# A nanobody against a DUF1857 protein

How does one binder fit both a greasy surface and an exposed backbone? This site on a DUF1857-domain-containing protein from the leotiomyceta fungi presents both. Its helical part mixes methionine, leucine and tyrosine with charged side chains, while a glycine-rich loop offers mostly main-chain atoms.

Target sequence, possibly a single domain of the protein: MVTFNFAYTAPINPPGASPVLTPAQVWTGLQYKVRRAEKFVPVITACEVISEELPASRADGQHVITRRATFAEGAGPKGGGTIVEVCRLYAPCRIDFGQEDGTTVGNYVSVGLAGELMMTYVFEWRVEGVVEGSERARELEGGYVKMAKMAVEGSIDTIRKIVKGEIAMD

Starting nanobody: QVQLVESGGGLVQAEGSLRLSCLVSGDVDFYLAIGWYRQAPGKQREFVARINFLGDIGYADSVRGRFTISKDNSKKTLYLQMGSLQPEDTAVYYCRLIARDDYWGQGTQVTVSS

Predicted starting complex, target first:
């Protein structure tokens, strides 16, 4: 078993971006992604909220959403059909995702020195049946890195389309 | 712009074999998944086989053990080797590439006679 760790950051409003996204719009978009991942990730065909615990219902005040993402036949990680994630939301800027196999993803909205909004995803993938340092391990890491970049840039693009009205929030 | 062009379909007798090809052209350097789907007359389009970005391969139960998906990155071509063909495999076969957008080919007809 090997683990891969990677973090990727992209500007939310690069020069020429239209419309310019606000922190509130980005946060709303990320919350929508938790509930409707299929609107954001092409290989996901359905997303179902299994349970939701609101801050007021928990002693620790945490907002927790458990969701199941269904992948297009044979397109999911490890060939699987579904992934269940426990999502911990830290308004207004952070969502942590945990999978049953210990894989984790963090979605963060941050502010640069000049006040520019940045989106960072942080990943830890846990992969069984792979020897550390092997050719297979390097191939997998390469694929995961490319997927991570697409995930960040794709989330920004989808949120911008939502704000433009090109994708409806239902 | 990404384009997918299928070829290799045709008429074949039951128990025969065919190899389908899908040529990928255009500006695509990464995709989440690439694979084959098929649609028989009067039926919904159904999954056949797929390779994901991790190299994992999946098959529909109806074709497992008879069909083999592969790709040649240098030729930008996806293949489907179909063996032990049966009349039930008669369909239009489509190549699909999933990236930031979802791309489909025009399809190639496979007809298996009894």
């Amino acid at each position: 078993m090997v683990t891969f760790n990677f973090a990727y950051t992209a500007p939310i409003n690069p020069p020429g971006a239209s419309p310019v996204l606000t922190p509130a719009q980005v946060w709303t978009g990320l919350q929508y992604k938790v509930r409707r991942a299929e609107k954001f990730v092409p290989v996901i065909t359905a997303c179902e909220v299994i349970s939701e615990e609101l801050p007021a219902s928990r002693a620790d005040g945490q907002h927790v959403i458990t969701r199941r993402a269904t992948f297009a036949e044979g397109a999911g990680p490890k060939g699987g059909g579904t992934i269940v994630e426990v999502c911990r939301l830290y308004a207004p800027c952070r969502i942590d995702f945990g999978q049953e196999d210990g894989t984790t993803v963090g979605n963060y909205v941050s502010v640069g020195l000049a006040g520019e909004l940045m989106m960072t995803y942080v990943f830890e993938w846990r992969v069984e049946g792979v020897v550390e340092g092997s050719e297979r391990a390097r191939e997998l890491e390469g694929g995961y890195v490319k997927m991570a970049k697409m995930a960040v840039e794709g989330s920004i693009d989808t949120i911008r389309k939502i704000v433009k009205g090109e994708i409806a929030m239902d | 712009q990404v384009q997918l062009v299928e070829s290799g379909g045709g008429l074949v007798q039951a128990e025969g074999s065919l190899r389908l090809s899908c040529l990928v052209s255009g500006d695509v350097d990464f995709y989440l998944a690439i694979g084959w789907y098929r649609q028989a007359p009067g039926k919904q389009r159904e999954f056949v086989a797929r390779i994901n970005f991790l190299g994992d391969i999946g098959y529909a139960d109806s074709v497992r053990g008879r069909f083999t998906i592969s790709k040649d990155n240098s030729k930008k071509t996806l293949y489907l080797q179909m063996g032990s063909l049966q009349p039930e495999d008669t369909a239009v076969y489509y190549c699909r590439l999933i990236a930031r957008d979802d791309y489909w080919g025009q399809g190639t007809q496979v007809t298996v006679s009894s």

Residues are numbered sequentially along each chain, with no antibody numbering scheme. All structures and binding effects here are computed, and none is measured.

In the starting model, the nanobody's F30, F53, L54 and R100 meet the target's helical surface. Its L32 and I98 cover target P42 and V43, and its R50, N52 and D56 follow the glycine-rich loop. Mutations are always in the nanobody, and each variant is compared with the baseline, the best design so far.

## 1. I57T

Is the I57T variant predicted to be a stronger or weaker binder than the baseline? Weaker.

Binder I57, in CDR2, has no lasting contact with the target, and the variant cannot be placed reliably. Threonine is smaller and more polar, but the contacts do not explain the loss.

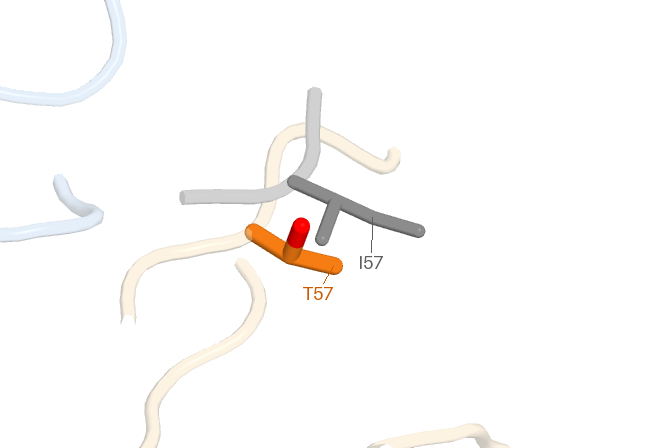
I57T has no target residue near enough to draw; close-ups show the old side chain in gray, the new in orange and target residues in blue. Throughout, dashed lines are the polar contacts of just the one model drawn; only those that persist from model to model count as bonds in the text.

## 2. I98L

In which direction does I98L push predicted binding? Sharply downward.

Binder I98, in CDR3, rests against target P42 and V43. With leucine, no dependable binding position emerges. These side chains are equally large but branch at different carbons, so shape probably matters at this hydrophobic patch.

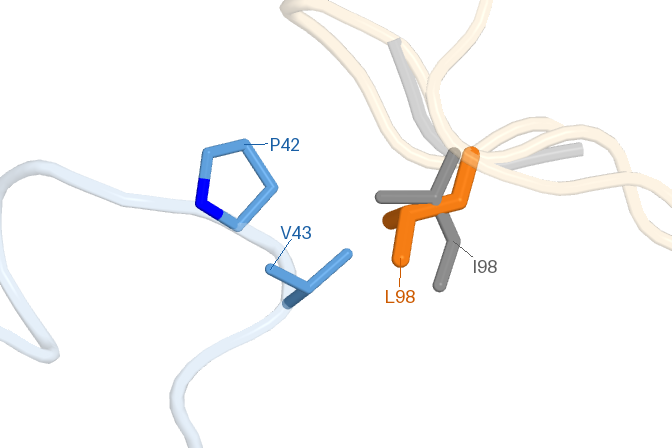
I98L beside target P42 and V43.

## 3. D29E and L32I

If D29E and L32I went into the binder, would the modelled complex be more or less stable? Much less stable.

In CDR1, D29 grazes target K146, and L32 nestles against target P42, V43 and M150. The variant's placement is uncertain. A longer acid or a shifted branch could disturb the fit, but their effects cannot be separated.

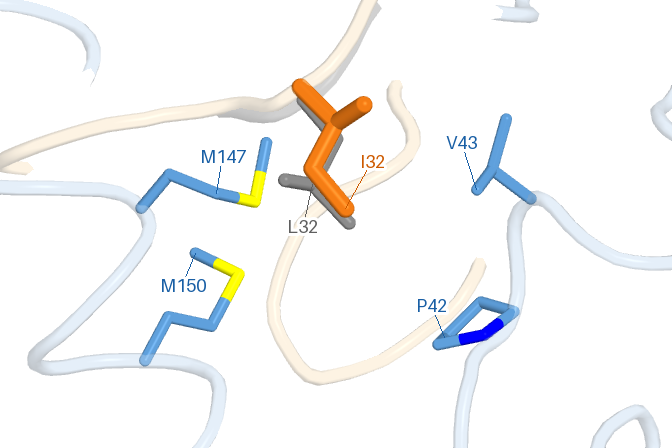
L32I among target P42, V43, M147 and M150.

## 4. F53W

Should F53W go into the affinity-maturation round? No; it is predicted to undermine binding.

Binder F53, in CDR2, lies over target G143, Y144 and M147, where glycine's lack of a side chain leaves room for a ring. The tryptophan variant has no trustworthy pose, perhaps because its larger ring system outgrows that space.

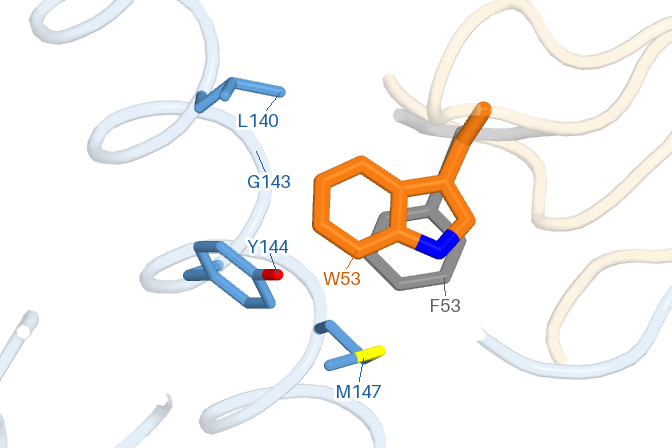
F53W against target L140, G143, Y144 and M147.

## 5. L54Q and R100F

Do L54Q and R100F make a stronger or weaker predicted binder? A weaker one.

Binder L54, in CDR2, touches target L140 and Y144, and its backbone hydrogen-bonds to target R136. Binder R100, in CDR3, runs along target M150 and G154 and forms a salt bridge with D157. The new arrangement is unresolved. Phenylalanine cannot form that bridge, a plausible cost, though glutamine may also contribute.

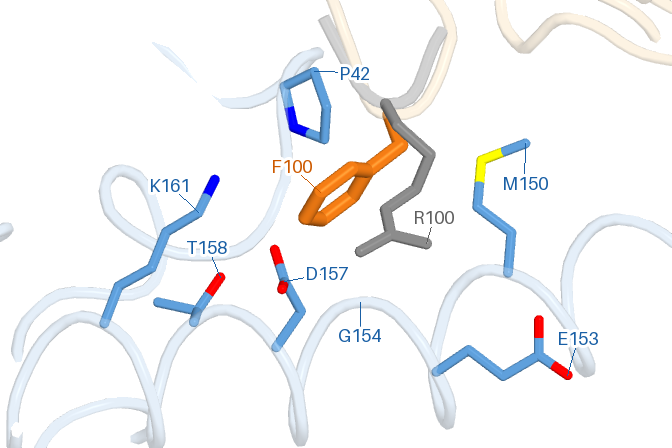
R100F near target P42, M150, E153, G154, D157, T158 and K161.

## 6. L54Q and R100Y

Which way do L54Q and R100Y move predicted binding? Downward.

Again the model settles on no clear complex. Tyrosine adds a hydroxyl to the ring at binder position 100, but still lacks a positive charge for target D157. The accompanying L54Q keeps that explanation tentative.

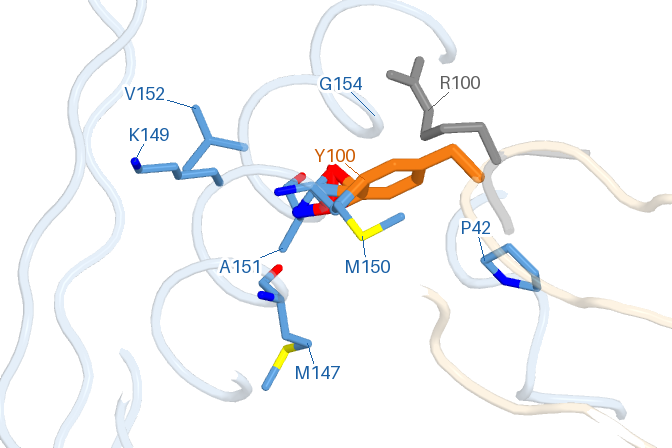
R100Y near target P42, M147, M150 and G154.

## 7. L54I and R100F

With L54I and R100F, would the modelled complex be more or less stable? Far less stable.

No reliable pose is found. This variant fares worse than L54Q with R100F and differs from it only at binder position 54. Hydrophobicity alone therefore seems insufficient beside target L140 and Y144, and isoleucine's branch near the backbone may fit poorly.

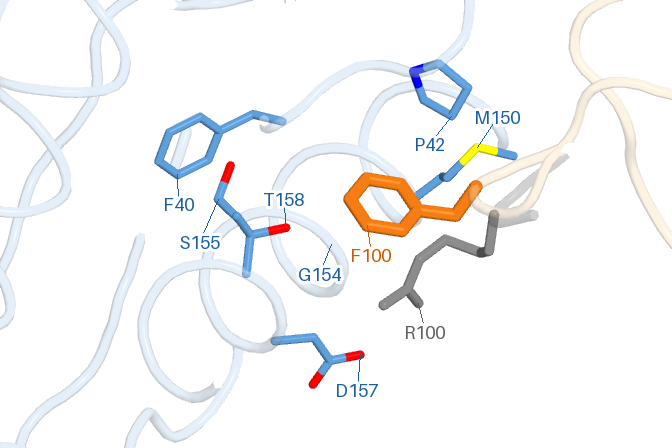
R100F near target F40, P42, M150, G154 and D157.

## 8. D29K and L54Q

Do D29K and L54Q belong in affinity maturation? No; they are expected to undermine binding severely.

The variant's position on the target is unclear. Lysine at binder position 29 brings a positive charge near target K146, so repulsion is possible, but the simultaneous loss of L54 prevents assigning blame.

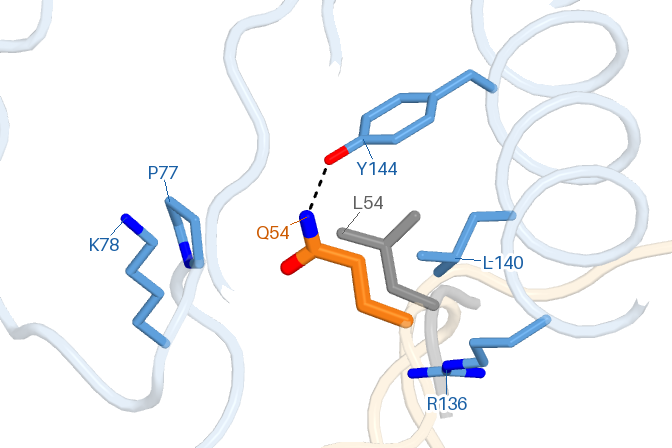
L54Q among target P77, K78, R136, L140 and Y144.

## 9. F53Y and G55I

Is the variant with F53Y and G55I predicted to bind more strongly or more weakly? More weakly.

Binder G55 only brushes target R136, and the new contacts cannot be established. Isoleucine could strain a CDR2 conformation that glycine permits, or tyrosine's hydroxyl could sit badly near target Y144 and M147.

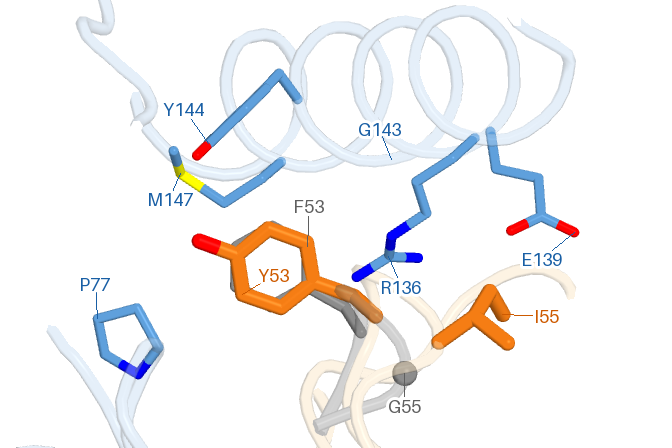
F53Y and G55I near target P77, R136, G143, Y144 and M147.

## 10. F53N

In which direction does F53N push computed binding? Steeply downward.

Small, polar asparagine replaces the ring covering target G143, Y144 and M147, and no convincing pose remains. Together with the tryptophan and tyrosine variants, this suggests a preference for a nonpolar ring of phenylalanine's size.

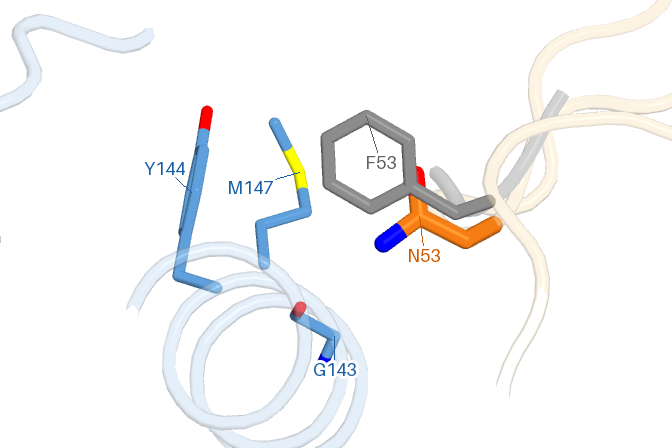
F53N facing target G143, Y144 and M147.

## 11. D56N

If D56N went into the binder, would the modelled complex be more or less stable? More stable, and this variant becomes the baseline.

Binder D56, in CDR2, leans on target K78 and hydrogen-bonds to its backbone. N56 instead bonds to the backbone of target G76 and P77 and touches G79. An amide can donate hydrogen bonds as well as accept them, which probably suits this loop's exposed carbonyls.

Elsewhere, binder L54 gains contact with target P77, and framework R64 forms a salt bridge with target E73. Binder R50 leaves target A75, and binder R100 leaves target M150.

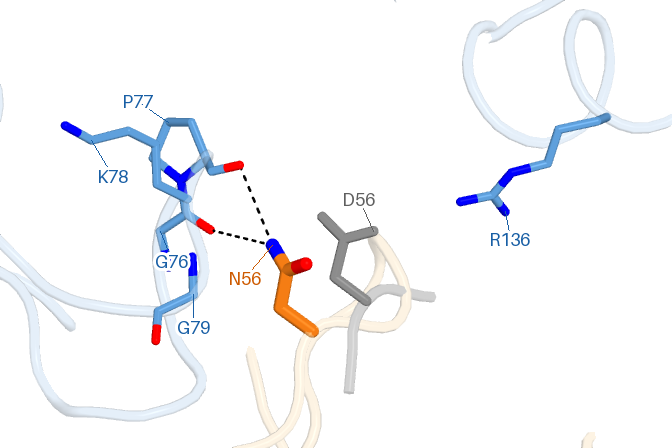
D56N beside target G76, P77, K78, G79 and R136.

## 12. L32N and G58N

Should L32N and G58N join D56N for affinity maturation? No; predicted binding suffers greatly.

Binder L32 covers target P42, V43 and M150, while binder G58 skims target E73 and G74. The variant cannot be positioned with confidence. A polar amide is a poor chemical match for the hydrophobic patch, although a side chain at position 58 could also crowd the loop.

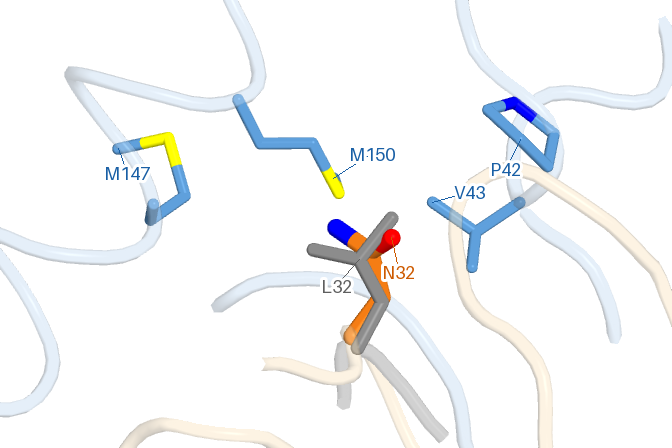
L32N among target P42, V43, M147 and M150.

## 13. D29F

Is the D29F variant a stronger or weaker predicted binder than the baseline? Much weaker.

The backbone of binder D29 now hydrogen-bonds to target K146, and the variant yields no dependable pose. Phenylalanine keeps those backbone atoms, so that bond alone does not explain the drop. A short acid may help position CDR1 near the lysine, consistent with the earlier glutamate and lysine variants.

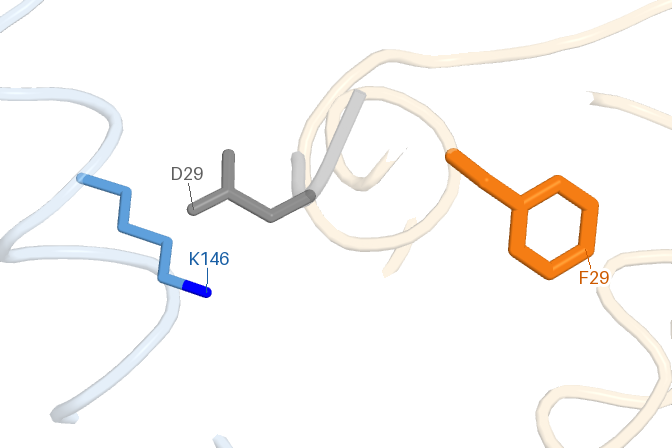
D29F, laid onto the earlier design's pose, beside target K146.

## 14. L54E and I57T

In which direction do L54E and I57T push predicted binding? Upward, and both enter the baseline.

In the previous baseline, binder L54 touches target P77 and Y144. E54 keeps the backbone bond to target R136, lies against L140 and Y144, and hydrogen-bonds to Y144. Glutamate may suit this spot because it combines a nonpolar stem with a polar tip. Binder T57, like I57, only grazes target G74, while binder L32 gains contact with target M147.

I57T alone lowered predicted binding in the starting design, but the background has changed, so neither mutation can take sole credit.

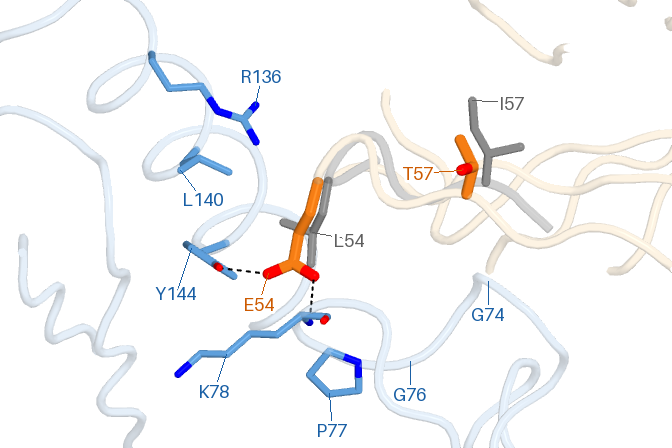
L54E and I57T near target G74, G76, P77, R136, L140 and Y144.

## 15. N52S and D102S

Would N52S and D102S make the modelled complex more or less stable? More stable, so both are carried forward.

Binder N52, in CDR2, touches target A75 and hydrogen-bonds to the G76 backbone. S52 instead makes a main-chain-to-main-chain bond with target G74, perhaps because its smaller size lets the loops approach. Binder N56 bonds to target G76 here, while binder E54 loses its bond to target Y144.

Neither aspartate nor serine at CDR3 position 102 contacts the target steadily, but an indirect contribution remains possible.

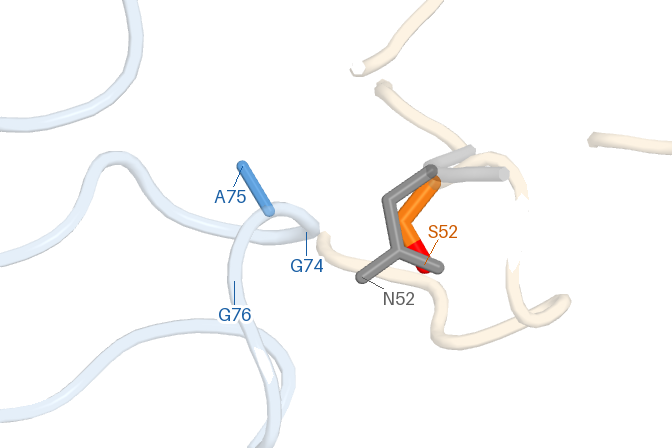
N52S beside target G74, A75 and G76.

## 16. F30Y and R100V

Should F30Y and R100V go into the affinity-maturation round? No; they are predicted to undermine binding badly.

Binder F30 covers target G143, K146, M147 and M150; Y30 keeps these contacts except K146. Binder V100 touches target M150 but gives up arginine's contact with G154 and salt bridge with D157.

Binder D29 trades its backbone bond to target K146 for side-chain contact and a salt bridge, and binder E54 regains its bond to target Y144. However, binder L32 loses target M147, and binder F47 loses target E73. The missing D157 bridge is a plausible cause, though neither mutation is tested alone.

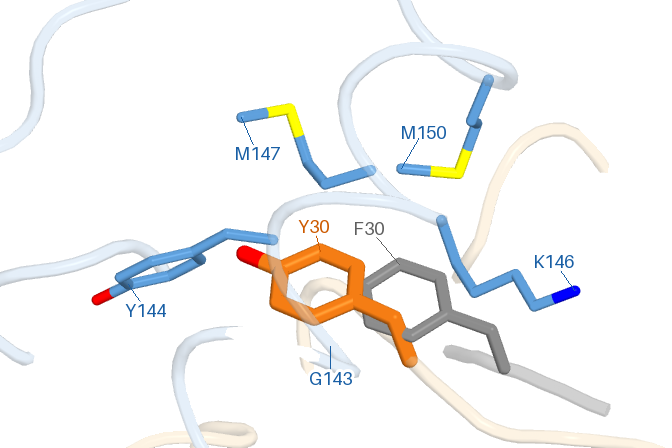
F30Y against target G143, Y144, K146, M147 and M150.

## What this target wants

The best design comes from variant 15 and carries N52S, L54E, D56N, I57T and D102S. Its modelled interface is confident, and it is predicted to bind far better than the starting nanobody.

Final sequence: QVQLVESGGGLVQAEGSLRLSCLVSGDVDFYLAIGWYRQAPGKQREFVARISFEGNTGYADSVRGRFTISKDNSKKTLYLQMGSLQPEDTAVYYCRLIARDSYWGQGTQVTVSS

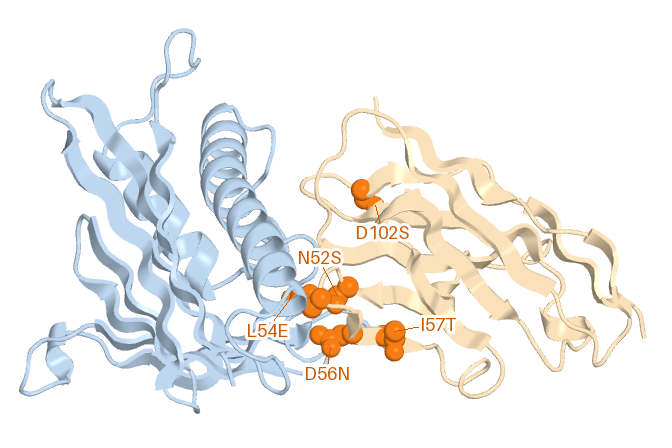
The final complex, with the target pale blue, the binder pale orange and side chains that differ from the start as orange spheres.

The predictions favor closely fitted nonpolar side chains at the center: binder F30 and F53 over the helical surface around target G143 and M147, and binder L32 and I98 at the patch around target P42. They disfavor enlarging or shrinking F53, and even exchanging I98 for leucine.

Along the glycine-rich loop, they favor compact polar residues that meet the target's backbone. Binder N56 has the clearest support, while S52 arrives only as part of a pair. Binder R50 also bonds to this backbone, and framework F47 and R64 engage target E73.

Around the edges, they favor binder D29 near target K146, binder E54 (introduced with T57) near target R136 and L140, and binder R100 paired with target D157. Every variant replacing D29 or R100 has weaker predicted binding, although R100 is never changed alone. The models thus argue against trading those charges for hydrophobic side chains.